# Tuning an antibody Fv against a TorD-family chaperone

Target sequence: MSVETDEEGMARSAAALRVLSTFVSAPAKAEVLDRIRSAEWLEGWPMERTEVCRAGLDLWARSAEVGEDADAVAADHARLVGGPGRVAVHPYESVHRSVEGLLFDEQTLEVRAAYAEFGLAAPHLNRAPDDHLSLELEFVAKLSERWLDATTDQERMRLASGRERFLAEHLLQWGPNFFDALGRDAGTHFHHGLALLGVDTLVQLGAGAQP

Starting Fv: VH: DVQLQESGPSLVKPSQTLSLTCSVTGDSILAMRSSWIRKFPGNRLEYMGYVSLLGNIYYNPSLKSRISITRDTSKNQYYLDLNSVTTEDTATYYCANPQDDYWGQGTLVTVSA VL: DIVLTQSPATLSVTPGNSVSLSCRASQSVDDYLHWYQQKSHESPRLLIKFVTMRESGIPSRFSGSGSGTDFTLSINSVETEDFGMYFCQQDKDRVGTFGGGTKLEIK

Structure prediction before any mutation:
């Protein structure tokens, strides 16, 4: 429950967050889709098996059983989050949290500042909003990975504190609601499963985000 | 396999509360959009309300003052209470997760003096 | 409140022929339009979600089209098991509404 438990938790959550970030950012390609829906890959899902987690993994298995191919998944992704044009669930924090639901609002600048504190920046600075869900998920994953690689207690403490603050002030403020809406609007078992795994992972992170 | 089953009274008097239970097996109600839908005589369907994956509850505006949907995750059940019923509430009541095509068999409730 | 109007109310068809069922919304529902079938003494069955996305196990003779306010369910070469009620449903604004239905019956 000490350092060994923290290291396992950091590693597991980093892996799950990377998967979530990947499929929020872009549709699964055929080879990746076949691999991640395989029984052996699903058995290896990194998070603890809650009822919601199992239901999400079962939906990915059903996605394979009913033959959802890469084209169906890509079309659903574009409709849900990817665009271009209107999307079902806007993947930006400022759209969910600002008074007028606008891009490039207060939350975007706060997220940018949080990234900069750890020497990071969004890949398309000033061309796209920094507060895309995939970037926030990736940021928490990166802080977790750096924590695992850190060589000093001072650096580990700084990384853990920054990760916990970002979870509390940003990712957990809207991420669960994003995935709830994604599940409502999903046209495929793949994205319905992604939504359940997203809600489950973020809820588990919130339960474990104590000092 | 997922199964939903409605249970409750088949006859209710006007002005009383109609109370129904949906029992779910094969999956957790935490992982589904738990809904109540009813079918009136004459084949009209009405979506009454649902519980979201996060537990938020949404009601049909026409029923908002009379309807309550709740759940008990330890029993894997969710419930419908419809207050102040009239004969116009006579219908077949379904518990469902319609987006995933899970439906109960339906239960006919007659509201009659 | 969004009203869905289905037409015709009843459609008589000889098996083997093709039909189209209409659903019109009182205001745009974007692509939040779904189609259900209900046979006598059965629960509803999801056919098509989000206008065009056929549910798993639904035969390819069923297809959906349309956008915004005008939607169509098409059944190519109707089979005897296809007779029954057909409902459109929208859920753009959380709890949605159903159309009045079209009864598909044998001619």
């Amino acid at each position: 429950m000490s350092v060994e438990t923290d290291e396992e938790g950091m590693a597991r959550s980093a892996a799950a967050l990377r998967v979530l970030s990947t499929f929020v950012s872009a549709p699964a390609k055929a080879e990746v889709l076949d691999r991640i829906r395989s029984a052996e890959w699903l058995e290896g899902w990194p998070m603890e098996r809650t009822e919601v987690c199992r239901a999400g993994l079962d939906l990915w298995a059903r996605s394979a059983e009913v033959g959802e191919d890469a084209d169906a998944v890509a079309a659903d992704h574009a409709r849900l989050v990817g665009g271009p044009g209107r999307v079902a669930v806007h993947p930006y924090e400022s759209v969910h949290r600002s008074v007028e639901g606008l891009l490039f609002d207060e939350q975007t600048l706060e997220v940018r500042a949080a990234y900069a504190e750890f020497g990071l920046a969004a890949p398309h600075l000033n061309r796209a909003p920094d507060d895309h869900l995939s970037l926030e998920l990736e940021f928490v994953a990166k802080l977790s990975e750096r924590w695992l690689d850190a060589t000093t207690d001072q650096e580990r403490m700084r990384l853990a504190s920054g990760r916990e603050r970002f979870l509390a002030e940003h990712l957990l403020q809207w991420g669960p609601n994003f995935f709830d809406a994604l599940g409502r609007d999903a046209g495929t078992h793949f994205h319905h499963g992604l939504a359940l795994l997203g809600v489950d992972t973020l809820v588990q992170l919130g339960a474990g985000a104590q000092p | 396999d997922v199964q939903l089953q409605e249970s409750g009274p088949s006859l209710v008097k006007p002005s009383q509360t109609l109370s129904l239970t949906c029992s779910v097996t094969g999956d957790s109600i935490l992982a589904m959009r738990s809904s109540w839908i009813r079918k009136f005589p004459g084949n009209r369907l009405e979506y009454m309300g649902y519980v979201s994956l996060l537990g938020n509850i949404y009601y049909n505006p026409s029923l908002k003052s009379r309807i309550s949907i709740t759940r008990d995750t330890s029993k894997n059940q969710y419930y419908l209470d419809l207050n102040s019923v009239t004969t116009e509430d006579t219908a077949t009541y379904y518990c469902a997760n319609p987006q995933d095509d899970y439906w109960g068999q339906g239960t006919l409730v007659t509201v009659s003096a | 409140d969004i009203v869905l109007t289905q037409s015709p109310a009843t459609l008589s068809v000889t098996p083997g022929n093709s039909v189209s069922l209409s659903c019109r919304a009182s205001q745009s529902v974007d692509d939040y339009l779904h189609w259900y079938q209900q046979k006598s003494h059965e629960s509803p069955r999801l056919l098509i979600k989000f206008v065009t996305m056929r549910e798993s196990g639904i035969p390819s003779r069923f297809s959906g089209s349309g956008s915004g306010t005008d939607f169509t369910l098409s059944i190519n070469s109707v089979e005897t098991e296809d007779f029954g009620m057909y409902f459109c449903q929208q859920d753009k604004d959380r709890v949605g509404t159903f159309g009045g239905g079209t009864k598909l019956e044998i001619k």

The target was the putative chaperone TorD from Luteococcus. The site spanned helical residues, including E51, D180, R184 and H192, and loop residues R86, A186 and G187. Every structure and binding outcome here was predicted from a model, not measured. Numbering is sequential along each chain, and each trial mutated the parent sequence, the best design up to that point.

## The contacts around target E51 and D180

Trial 1 combined heavy-chain S28D and D100Y with light-chain Y32F. The original residues hydrogen-bonded to target E51, H192 and D185, respectively. Predicted recognition was far poorer, and the variant could not be placed reliably. Lost hydrogen bonds or an acid beside target E51 could have been responsible.

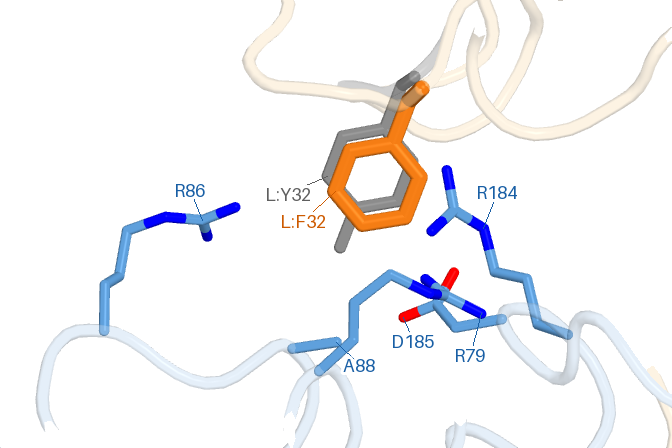
Light-chain Y32F, overlaid on the parent's pose near target R184 and D185, with the old side chain gray, the new one orange and target residues blue. Only one of the repeated predictions is pictured each time, with dashes for its possible hydrogen bonds; the text goes by what most predictions agree on, which may be fewer bonds.

Trial 2 paired heavy-chain S28P, at the E51 contact, with L54Y. The leucine lay against target P176, N177 and D180. Computationally, this binder compared very unfavorably with the parent sequence. No dependable pose emerged; proline lacks serine's hydroxyl, and tyrosine may have been too bulky.

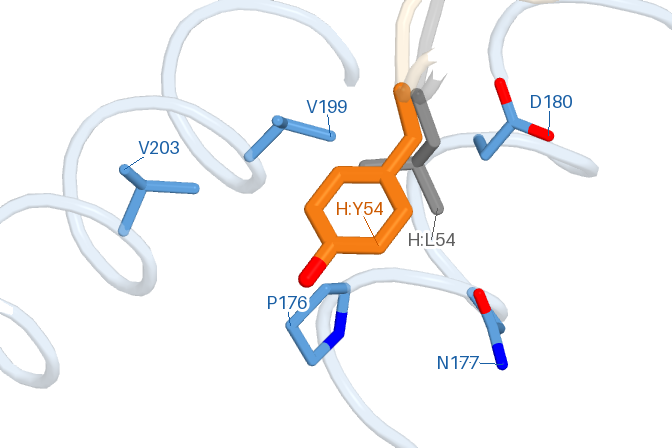
Heavy-chain L54Y beside target P176, N177 and D180.

Trial 3 made heavy-chain L54S and L30F, the latter replacing a leucine that grazed target E51 and V52. Modelled engagement fell sharply, and the pose was uncertain. Serine may have offered too little nonpolar surface, though its effect was not isolated.

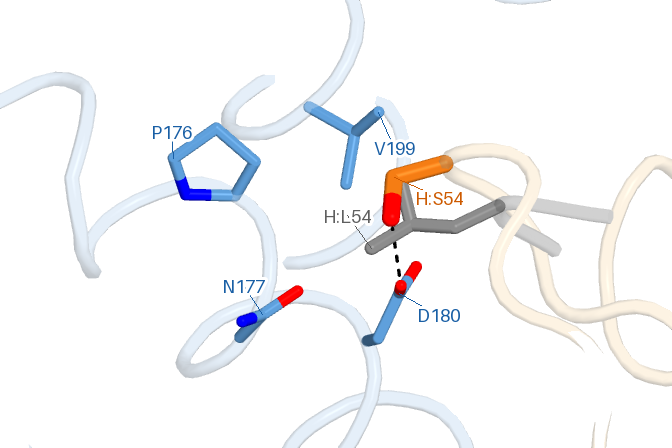
Heavy-chain L54S beside target P176, N177 and D180.

Trial 4 joined heavy-chain L54F with S52P, where serine skimmed target D180. The variant was predicted to bind much worse, again without a trustworthy pose. Proline could have distorted CDR-H2, or the ring may have fitted poorly.

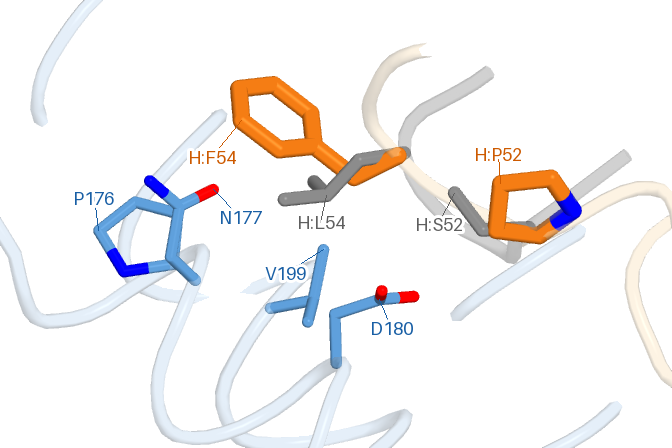
Heavy-chain L54F and S52P near target P176, N177 and D180.

Trial 5 revisited the E51 and P176 contacts with heavy-chain S28F and L54Y. Predicted recognition was far poorer, with no reliable placement. Leucine's branched, nonpolar shape may have suited position 54, but it was never replaced alone.

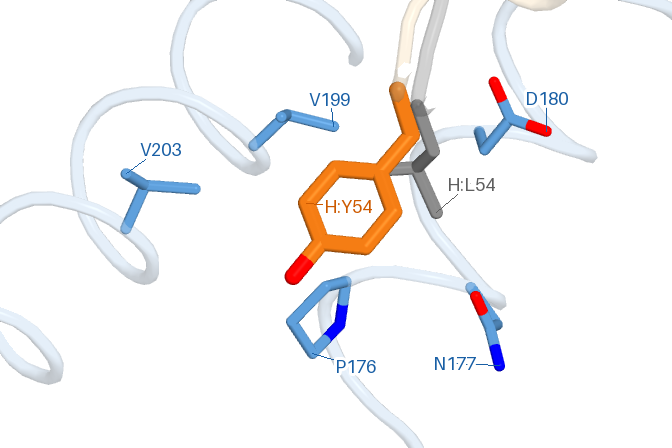
Heavy-chain L54Y near target P176, D180 and V199.

## Facing target R86 and R184

Trial 6 combined heavy-chain Q99T with light-chain D30Y. The glutamine hydrogen-bonded to the backbone of target A186, and the aspartate formed a salt bridge with target R86. Computationally, the binder compared very favorably with its parent, and both mutations were kept. The threonine made no steady contact, the tyrosine rested against R86, and light-chain M53 reached target R79. An aromatic face on arginine may have been worth more than an exposed salt bridge, although either mutation could have contributed.

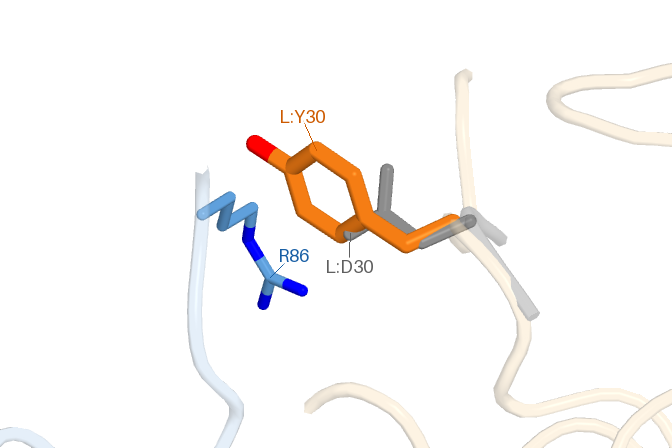
Light-chain D30Y beside target R86.

Trial 7 introduced heavy-chain R33Y and N56K with light-chain R94G. Heavy-chain R33 pressed against the like-charged target R184, which light-chain R94 also brushed, while the asparagine grazed target N177. Modelled engagement improved, and all three were carried forward. Heavy-chain Y33 lay against target G183 and R184 and hydrogen-bonded to the backbone of D180 and R184. The lysine bonded to N177, and heavy-chain Y50 engaged R184, while light-chain D91 lost its backbone bond to R184 and M53 left R79. Relieving repulsion around R184 plausibly helped.

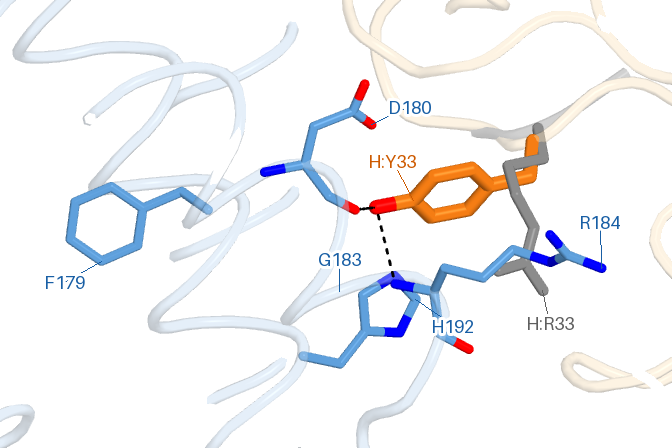
Heavy-chain R33Y among target D180, G183 and R184.

Trial 8 tested heavy-chain K56Q and light-chain Y30E, replacing the partners of target N177 and R86. The variant was predicted to bind worse. Glutamine kept the hydrogen bond, and glutamate formed a salt bridge with R86. As in trial 6, this suggested that a ring suited R86 better than an acid.

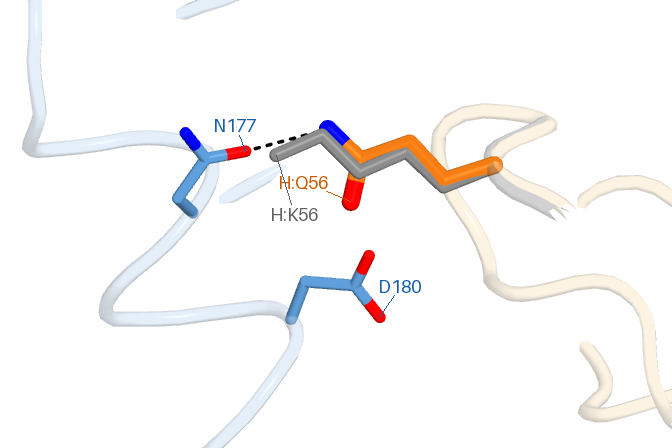
Heavy-chain K56Q near target N177 and D180.

## CDR-H2 and the CDR-L1 edge

Trial 9 paired heavy-chain L53M with light-chain Y32I. The leucine contacted target D180 and L196, while the tyrosine now only skimmed target R86, A88 and D185. Predicted recognition was poorer. Methionine preserved the leucine's contacts, and isoleucine grazed only R86. These small differences did not clearly explain the decline.

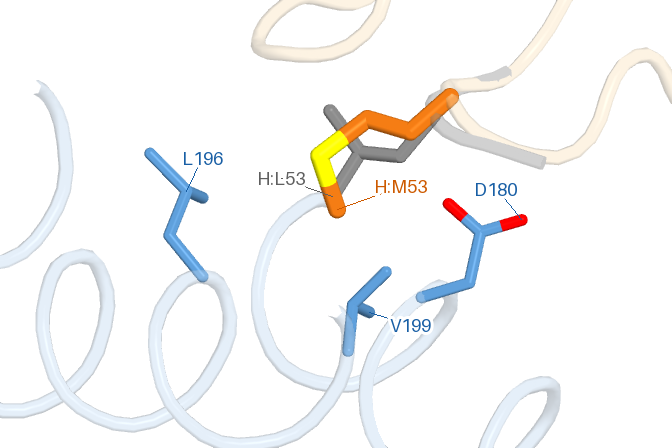
Heavy-chain L53M beside target D180 and L196.

Trial 10 combined heavy-chain K56F, at the hydrogen bond to target N177, with light-chain Y32R, at that same lightly touching position. Computationally, binding compared very unfavorably with the parent's. Phenylalanine merely brushed N177. Arginine bridged to target D185 but approached the positive R184. The lost bond and repulsion may have outweighed both that bridge and a new bond from heavy-chain Y33 to target D180.

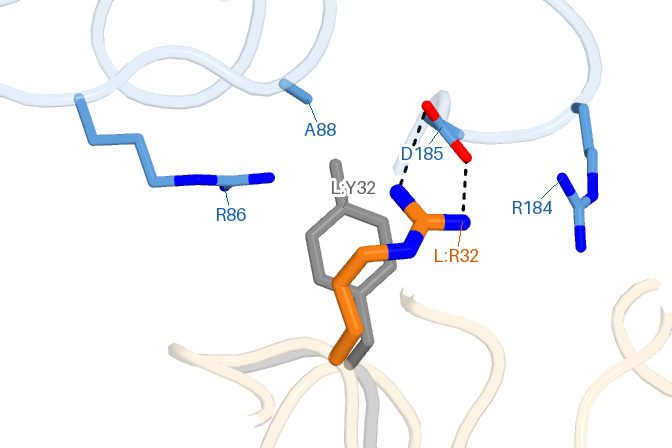
Light-chain Y32R near target R184 and D185.

Trial 11 made heavy-chain S28A and S52N, where the serines now hydrogen-bonded to target E51 and D180, respectively. Modelled engagement dropped steeply, and no credible pose was found. Alanine cannot make that side-chain bond, and asparagine may have been too long for its place.

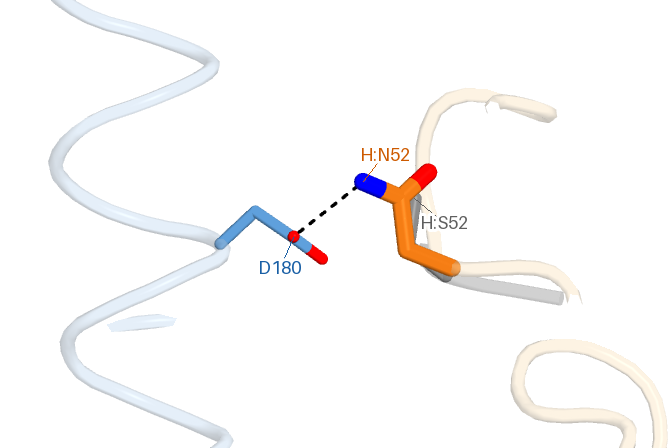
Heavy-chain S52N beside target D180.

Trial 12 paired light-chain Y30F and Y32R, replacing the ring on target R86 and its lightly touching neighbour. The variant was predicted to bind about the same, and the parent stayed. Phenylalanine still covered R86, suggesting that the hydroxyl was dispensable. Arginine bridged to target D185, this time without crowding R184, yet the pair brought no clear gain.

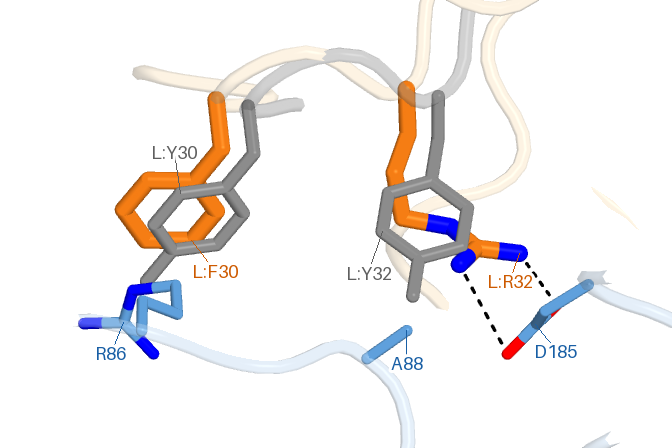
Light-chain Y30F and Y32R near target R86, A88 and D185.

## Along target G183 to G187

Trial 13 introduced heavy-chain A31P and Y33W. The alanine grazed target V52, A55 and L196, and the tyrosine bonded to the backbone of target D180 and R184. Predicted recognition was far poorer. Proline made no steady contact. Tryptophan bonded to D180 and spread onto target H192 and L196, but the backbone bond to R184 disappeared and heavy-chain S28 left target E51. Either mutation may have displaced CDR-H1.

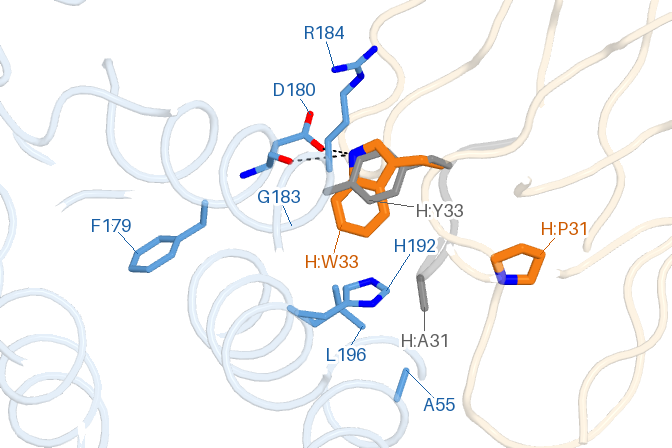
Heavy-chain A31P and Y33W near target A55, D180, R184 and L196.

Trial 14 combined heavy-chain S28G and Y50P with light-chain F50Y. The serine bonded to target E51, the tyrosine bonded to target R184, and the phenylalanine covered target R79 and D185 through G187. Computationally, this binder fared far worse than its parent and lacked a reliable pose. Removing the heavy-chain hydroxyls could have explained this, leaving F50Y's own effect unknown.

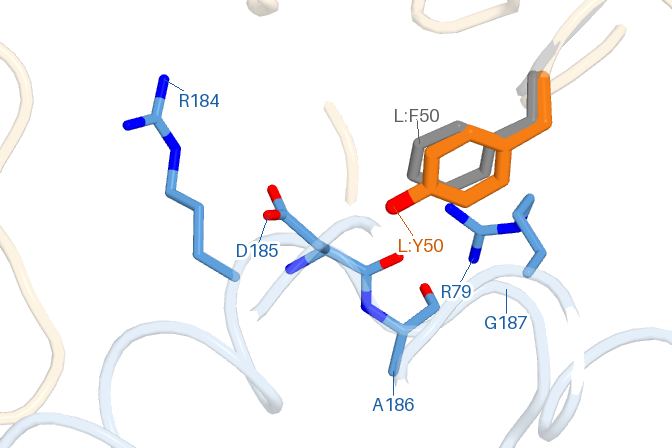
Light-chain F50Y, overlaid on the parent's pose near target R79, D185 and G187.

Trial 15 paired heavy-chain P98L with light-chain Y32H. The proline had no steady target contact, and the tyrosine skimmed target R86, A88 and D185. Modelled engagement improved, and both were kept. Neither new residue made firm contact, but heavy-chain T99 settled against target H192 and the light-chain V95 backbone bonded to target R184. Light-chain D91 also neared the like-charged target D185. The benefit was probably indirect, perhaps from loop repositioning.

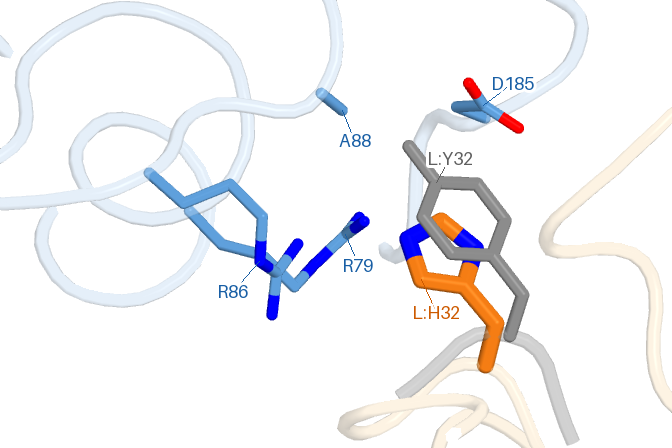
Light-chain Y32H near target R79, R86, A88 and D185.

Trial 16 made heavy-chain T99N, at the contact with target H192, and light-chain H32Y, where histidine touched only lightly. Predicted binding was about the same, so the parent stayed. Asparagine bonded to the backbone of target G183 and R184, tyrosine bonded to target R79, and light-chain D91 bridged to R184. Losses may have offset these gains: heavy-chain K56 left target N177, while light-chain D31 and M53 left target R79 and G187, respectively.

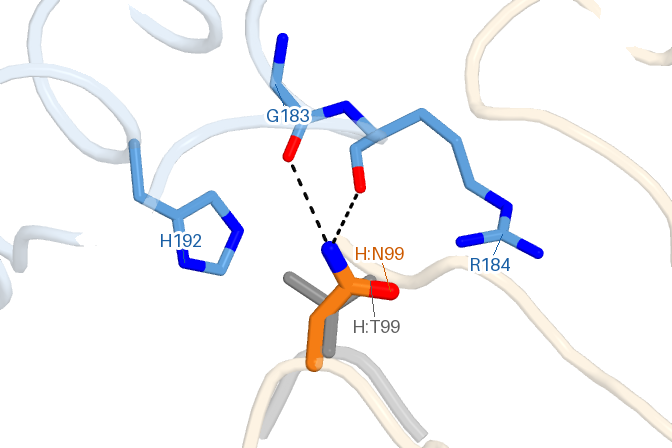
Heavy-chain T99N near target G183, R184 and H192.

## The whole interface

The best design came from trial 15, with a confidently modelled interface and far better predicted binding than the start. It carried heavy-chain R33Y, N56K, P98L and Q99T, and light-chain D30Y, Y32H and R94G.

Final Fv: VH: DVQLQESGPSLVKPSQTLSLTCSVTGDSILAMYSSWIRKFPGNRLEYMGYVSLLGKIYYNPSLKSRISITRDTSKNQYYLDLNSVTTEDTATYYCANLTDDYWGQGTLVTVSA VL: DIVLTQSPATLSVTPGNSVSLSCRASQSVYDHLHWYQQKSHESPRLLIKFVTMRESGIPSRFSGSGSGTDFTLSINSVETEDFGMYFCQQDKDGVGTFGGGTKLEIK

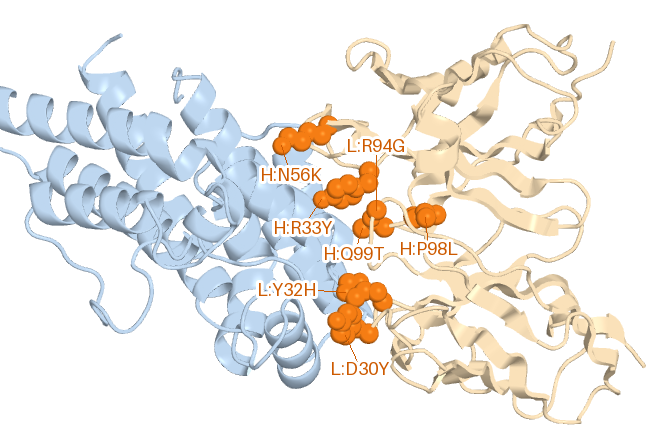
The final complex, with the target pale blue, the binder pale orange and mutated side chains as orange spheres.

The predictions favored surrounding target R184 with heavy-chain tyrosines at 33 and 50 and the light-chain backbone at 94 and 95, and meeting target R86 with an aromatic ring at light-chain 30. They favored retaining heavy-chain serines at 28 and 52 for target E51 and D180, leucines at 53 and 54 against the helical surface, and a hydrogen-bonding side chain at 56 for target N177. Light-chain K49, F50 and M53 held the loop at target G187.

They disfavored positive charge crowding target R184, an acid at light-chain 30, and variants that placed prolines or bulkier rings in CDR-H1 and CDR-H2. Added salt bridges did not reliably help. Because every trial combined mutations, these single-position preferences remain inferences.